# Fitting a nanobody to a LysR family regulator

How can a binder grip a helical surface where charged glutamates sit among small polar and greasy side chains? It must replace the water around the polar groups with suitable partners while covering the nonpolar ones. The target here is a LysR family transcriptional regulator from Streptomyces, possibly just one domain of it.

Target: MELRSLRHFSALAETLNFRVAAEHLHLTQPALTRSIAALERELGVQLFDRDKRHVALTADGAELLERAGEVLADAERLPPPPRG

Starting nanobody: EVQLVESGGGLVQPGGSLRLSCAASGRTKGINAMGWFRQAPGQEREFVALIFWITGITDYSDSAKGRFTISRDNAKNTVYLQMNSLKPEDTGVYFCAATVRTPGRYEYWGQGTQVTVSS

Co-folded model of the target and the binder:
């Protein structure tokens, strides 16, 4: 699981809006959809419950969001890797 | 229970700047987003800006875009609103608000801080 996938997940999880999250991430909505689906396959769980009217976070998604906040905060405190 | 305390309001001339702060305390772990609303005399309360807690994604009203910047300091549980190029139309009481778990549902509100833009 890459940090990039966790950033994609967190943006959708907080906004619950594919268009807003995709715009923030500079992705198309299909690209964001593929990233989320790939993460769900890797983890073996459904992170979002999607019907034709709204996006909602599953219980597994809510747990991942809490952990994602911790992981991403720790990653931001690390210095950038050296160039090269 | 989340408590919100605003500061930074005041009187400023047109074209001036103010920085509002909102410190959150209590059970802040579940905060999804924090934001600012304002209410001018005789008007309904209107959205100004929000920031999502984990990602830092922001949203602004049309009147705030380009002049106001919302930011956060997660270590201090504090949100800031930098207001530049202030206009008399920006006059009003500014409220800090927070959502927990449900985007767009602001469950906690501060007391408000007065911003007056006048010659």

All structures and binding outcomes here are computed predictions, not measurements. Numbering runs sequentially along each chain, without an antibody scheme.

Initially, the binder's CDR2 loop hydrogen-bonds to target Glu14, with binder Ile54 resting against target Glu14, Leu65 and Gly69. CDR1 and CDR3 add contacts. Each mutant is made from, and compared with, the best so far, called the working design.

## Mutant 1

What happens with serine in place of Phe52 and isoleucine in place of both Thr55 and Pro103?

Result: The mutant scores far below the start and has no reliable pose. Originally, Phe52 covers target Glu14 and Thr15, Thr55 hydrogen-bonds to Glu14, and Pro103 meets target Leu16. Losing an aromatic ring, a hydroxyl or proline's rigidity could each matter.

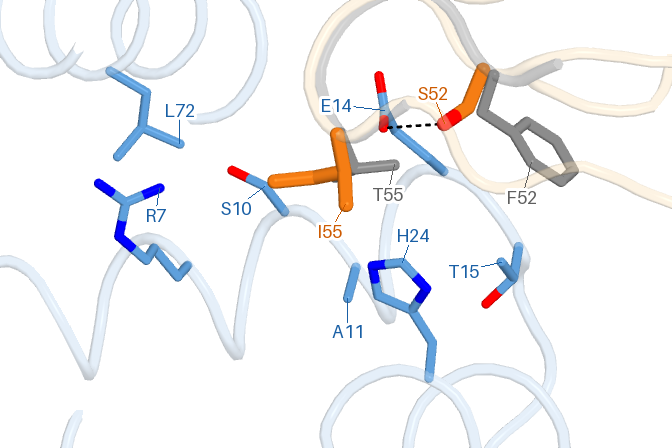
Isoleucine 55 and serine 52 near target Ala11, Glu14 and Thr15, with old side chains gray, new ones orange and target residues blue. Here and below, any dashes link polar atoms that lie close in one sampled model; the text counts only contacts that most of the models share.

## Mutant 2

How do arginine in place of Lys29 and aspartate in place of Gly104 fare?

Result: The pair is computed to be favorable and becomes the working design. In CDR1, Lys29 forms a salt bridge with target Glu66, whereas arginine pairs with target Glu70, perhaps helped by its broader charged group. Position 104 has no lasting contact either way, and Pro103 loosens from target Leu16. Neither change can be credited alone.

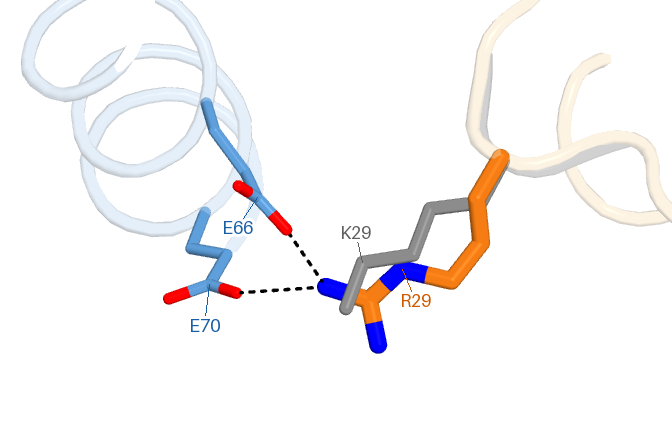
Arginine in place of Lys29, with target Glu66 and Glu70.

## Mutant 3

What follows from tyrosine in place of Phe52, phenylalanine in place of Trp53 and valine in place of Ile57?

Result: These CDR2 changes are predicted to be highly damaging. Position 53 loses its backbone hydrogen bond to target Glu14, and position 52 loses target Thr15. Ile57 spans target Ala11, Thr15 and His24, but the shorter valine reaches only His24, suggesting a looser fit.

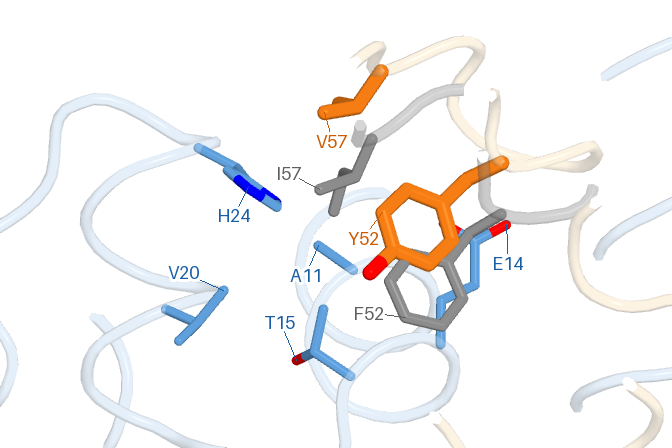
Valine 57 and tyrosine 52 with target Ala11, Glu14, Thr15 and His24.

## Mutant 4

What about leucine in place of each of Asn32, Ile57 and Pro103?

Result: The trio is computed to be very unfavorable, and its placement is uncertain. Leucine's side chain cannot reproduce Asn32's hydrogen bond to the backbone of target Glu14, which is one possible cause.

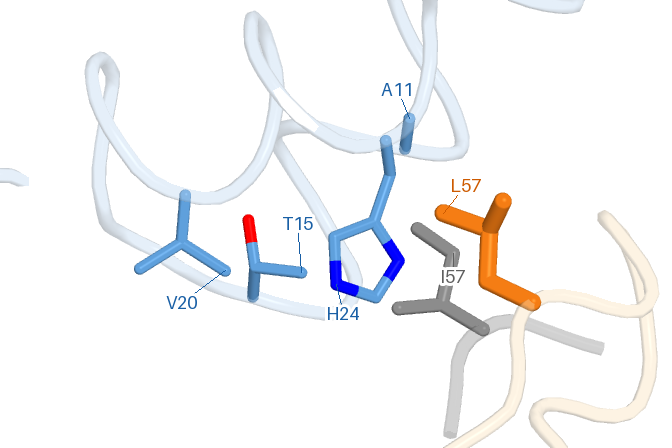
Leucine in place of Ile57, with target Ala11, Thr15 and His24.

## Mutant 5

How does the binder respond to isoleucine in place of both Met34 and Val100, with tyrosine in place of Phe52?

Result: This mutant scores above the working design and replaces it. Tyrosine's ring preserves the contacts with target Glu14 and Thr15, and Pro103 regains target Leu16. Positions 34 and 100 have no persistent target contact, so any effect is probably indirect. Tyrosine alone now seems unlikely to explain mutant 3.

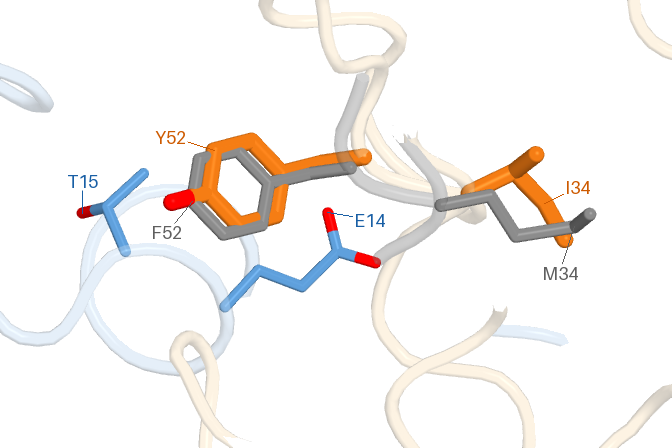
Tyrosine 52 and isoleucine 34, with target Glu14 and Thr15.

## Mutant 6

What comes of phenylalanine in place of Arg29, asparagine in place of Tyr52 and arginine in place of Ile57?

Result: Heavy damage is predicted, and no dependable pose emerges. The changes remove the charge that pairs with target Glu70 and the ring over target Thr15, while putting a charge where isoleucine meets target Ala11.

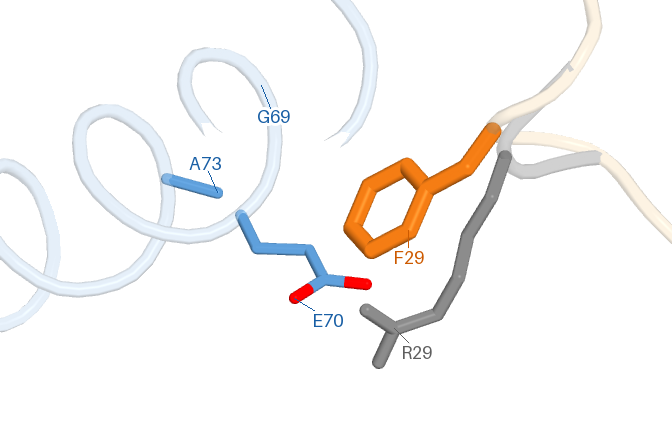
Phenylalanine in place of Arg29, overlaid on the earlier pose near target Glu70.

## Mutant 7

What is the effect of asparagine in place of Arg29, arginine in place of Tyr52 and histidine in place of Thr55?

Result: The mutant scores far below the working design. His55 adds hydrogen bonds to target Arg7, Ser10, Ala11 and His24 but loses threonine's side-chain bond to target Glu14. Arg52 bonds to Glu14's backbone but leaves target Thr15, the salt bridge to target Glu70 becomes a hydrogen bond, and binder Ile54 leaves target Leu65. The new bonds apparently cannot repay these losses.

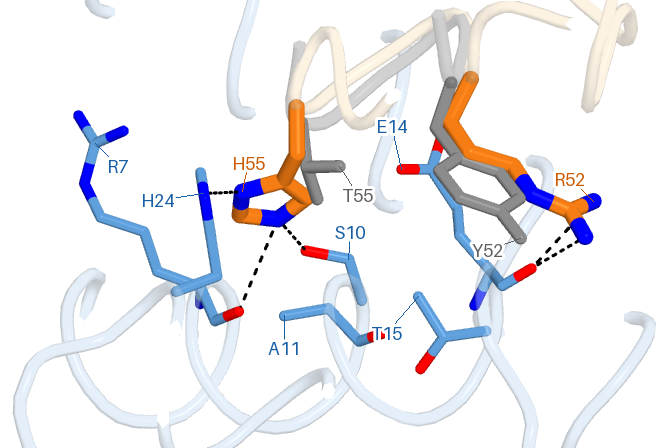
Histidine 55 and arginine 52 with target Arg7, Ser10, Glu14 and His24.

## Mutant 8

How about arginine in place of Asn32, asparagine in place of Thr55 and glutamine in place of Ile57?

Result: The computed effect is strongly unfavorable, with no settled pose. Both side chains that hydrogen-bond to target Glu14 are replaced, and polar substitutes may lack the necessary geometry.

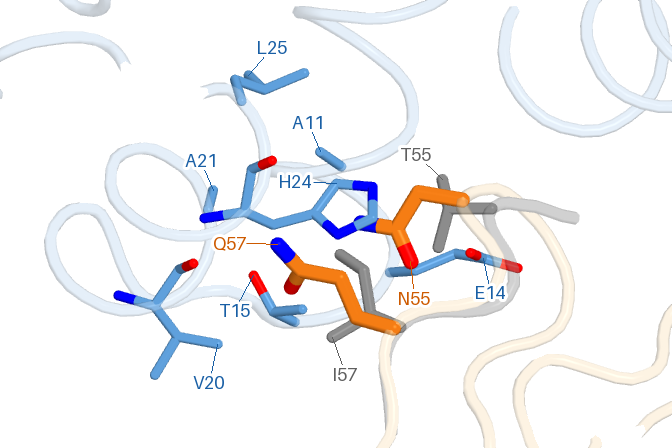
Asparagine 55 and glutamine 57, overlaid on the earlier pose near target Ala11, Glu14 and His24.

## Mutant 9

What do phenylalanine in place of Trp53 and isoleucine in place of Thr55 do?

Result: Together they are predicted to be very damaging. Both positions keep their backbone bonds to target Glu14, and Ile55 adds contact with target Arg7. The bond that disappears is threonine's side-chain bond to Glu14, which points to the hydroxyl without isolating it.

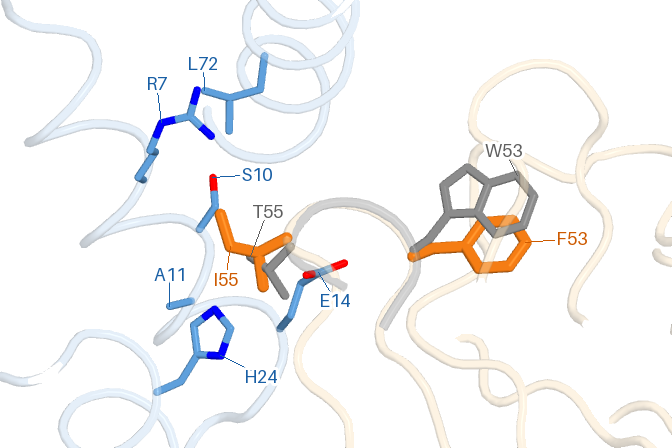
Isoleucine 55 and phenylalanine 53 with target Arg7, Ser10, Ala11 and Glu14.

## Mutant 10

What happens with asparagine in place of Ala33, lysine in place of Trp53 and methionine in place of Ile57?

Result: The combination is predicted to be advantageous and is carried forward. Lys53 keeps the backbone bond to target Glu14, and its charge may suit this acidic neighborhood. Flexible Met57 retains target Ala11 and His24 but releases Thr15, which binder Pro103 picks up. Binder Asp59 now hydrogen-bonds to His24, and Arg29 pairs with target Glu66. Position 33 still makes no stable contact, and the credit cannot be divided.

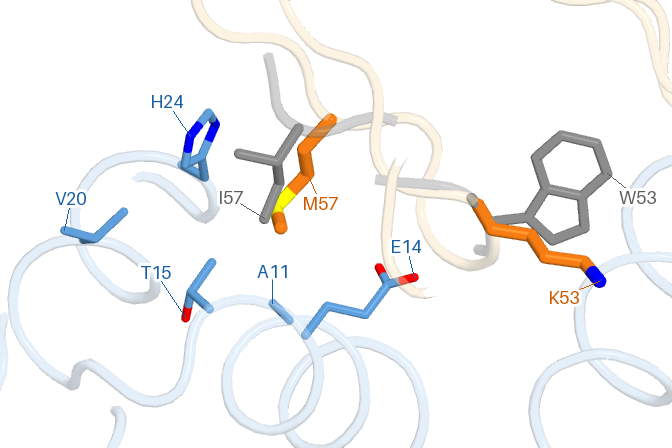
Methionine 57 and lysine 53 with target Ala11, Glu14, Thr15 and His24.

## Mutant 11

How does histidine in place of both Arg29 and Asn32 fare?

Result: It scores far below the working design. Shorter and mostly neutral, His29 loses the salt bridge to target Glu66. His32 trades the bond to target Glu14's backbone for contact with target Leu65, leaving CDR1 without either polar anchor.

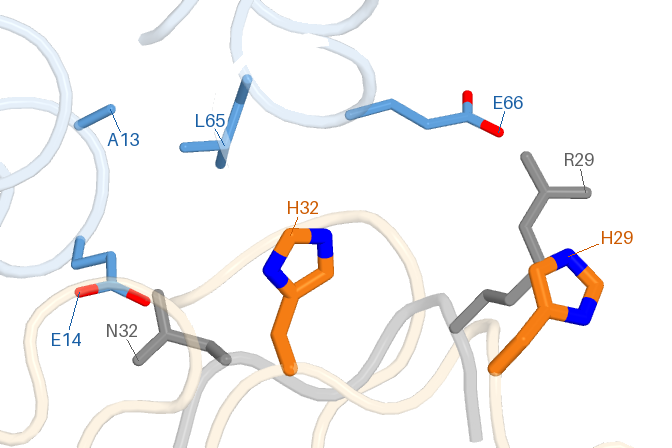
Histidines 29 and 32 with target Glu14, Leu65 and Glu66.

## Mutant 12

What follows from lysine in place of both Arg29 and Met57, with isoleucine in place of Pro103?

Result: This set is computed to be highly unfavorable, and the binder cannot be placed reliably. Lys29 pairs with target Glu66 in the starting design, so likelier causes are the charge beside target Ala11 or the loss of proline against target Thr15 and Leu16.

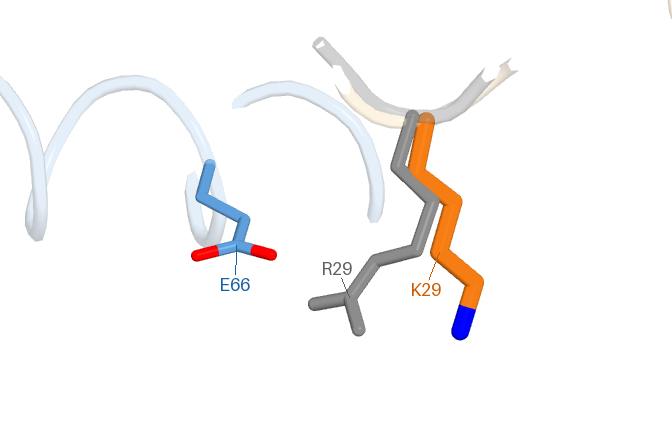
Lysine in place of Arg29, overlaid on the earlier pose near target Glu66.

## Mutant 13

What about lysine in place of Arg29, histidine in place of Tyr52 and valine in place of Pro103?

Result: The score falls far below the working design's, and the pose is uncertain. Histidine offers target Glu14 and Thr15 a smaller, more polar ring, while valine lacks proline's hold on the CDR3 backbone. Either might contribute.

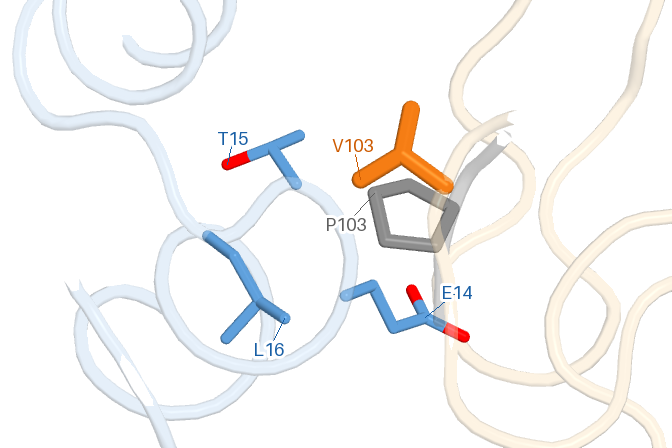
Valine in place of Pro103, overlaid on the earlier pose near target Thr15 and Leu16.

## Mutant 14

What comes of asparagine in place of Tyr52, valine in place of Thr55 and lysine in place of Asp59?

Result: The predicted damage is large, with no trustworthy pose. Valine has threonine's shape but no hydroxyl for target Glu14. The ring at 52 and aspartate's acceptor for target His24 also vanish, so the cause remains open.

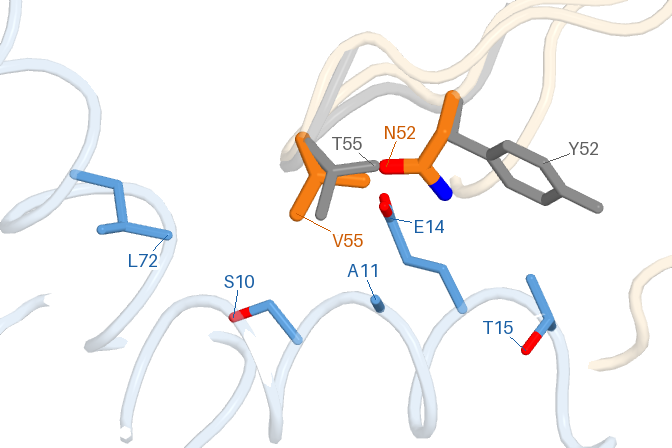
Valine 55 and asparagine 52, overlaid on the earlier pose near target Ala11, Glu14 and Thr15.

## Mutant 15

What is the effect of arginine in place of Lys53, methionine in place of Ile54 and isoleucine in place of Met57?

Result: These similar-looking swaps are computed to be strongly unfavorable. Met54 and Ile57 preserve their predecessors' contacts, with Met54 adding target Ser10, but Arg53 only grazes target Glu14. Binder Arg29 loses target Glu66, and Asp59 loses target His24. Small shifts in CDR2 may spread across the interface.

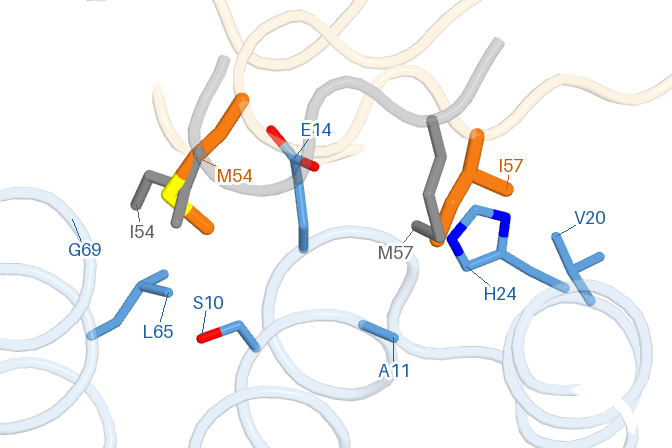
Methionine 54 and isoleucine 57 with target Ser10, Glu14, His24 and Leu65.

## Mutant 16

How do tyrosine in place of Asn32 and arginine in place of Pro103 fare?

Result: The pair scores far below the working design. Tyr32 loses the bond to target Glu14 and merely brushes the surface, while Arg103 gives up target Thr15 and Leu16. These larger side chains seem to fit poorly.

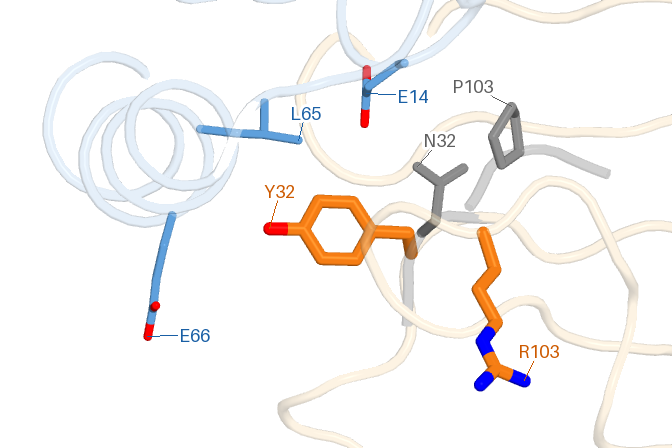
Arginine 103 and tyrosine 32, with the old binder overlaid on the new pose near target Glu14, Leu65 and Glu66.

## What this target wants

Mutant 10, which inherits the changes of mutants 2 and 5, is best overall. It scores far above the start, and its interface is predicted with confidence.

Final nanobody: EVQLVESGGGLVQPGGSLRLSCAASGRTRGINNIGWFRQAPGQEREFVALIYKITGMTDYSDSAKGRFTISRDNAKNTVYLQMNSLKPEDTGVYFCAATIRTPDRYEYWGQGTQVTVSS

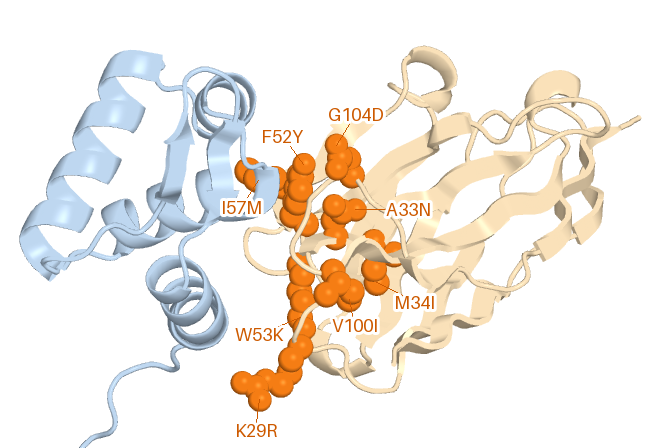
The final complex, with the target pale blue, the binder pale orange and changed side chains as orange spheres.

The predictions favor a binder organized around target Glu14, with hydrogen bonds from the binder backbone at 53 to 55 and from the compact side chains of Asn32 and Thr55. Around this core, they favor tyrosine or phenylalanine at 52 over target Glu14 and Thr15, Ile54 against target Leu65 and Gly69, and Pro103 against target Leu16. Methionine or isoleucine at 57 suits target Ala11 and His24, with Asp59 available to bond to His24. A long, positive side chain at 29 complements target Glu66 or Glu70.

The predictions discourage replacing Asn32, Thr55 or Pro103, putting small or charged residues at 52, making 57 polar, or removing the charge at 29. Extra contacts do not appear to compensate for losing the bonds to Glu14. Because every mutant combines changes, these preferences remain inferences.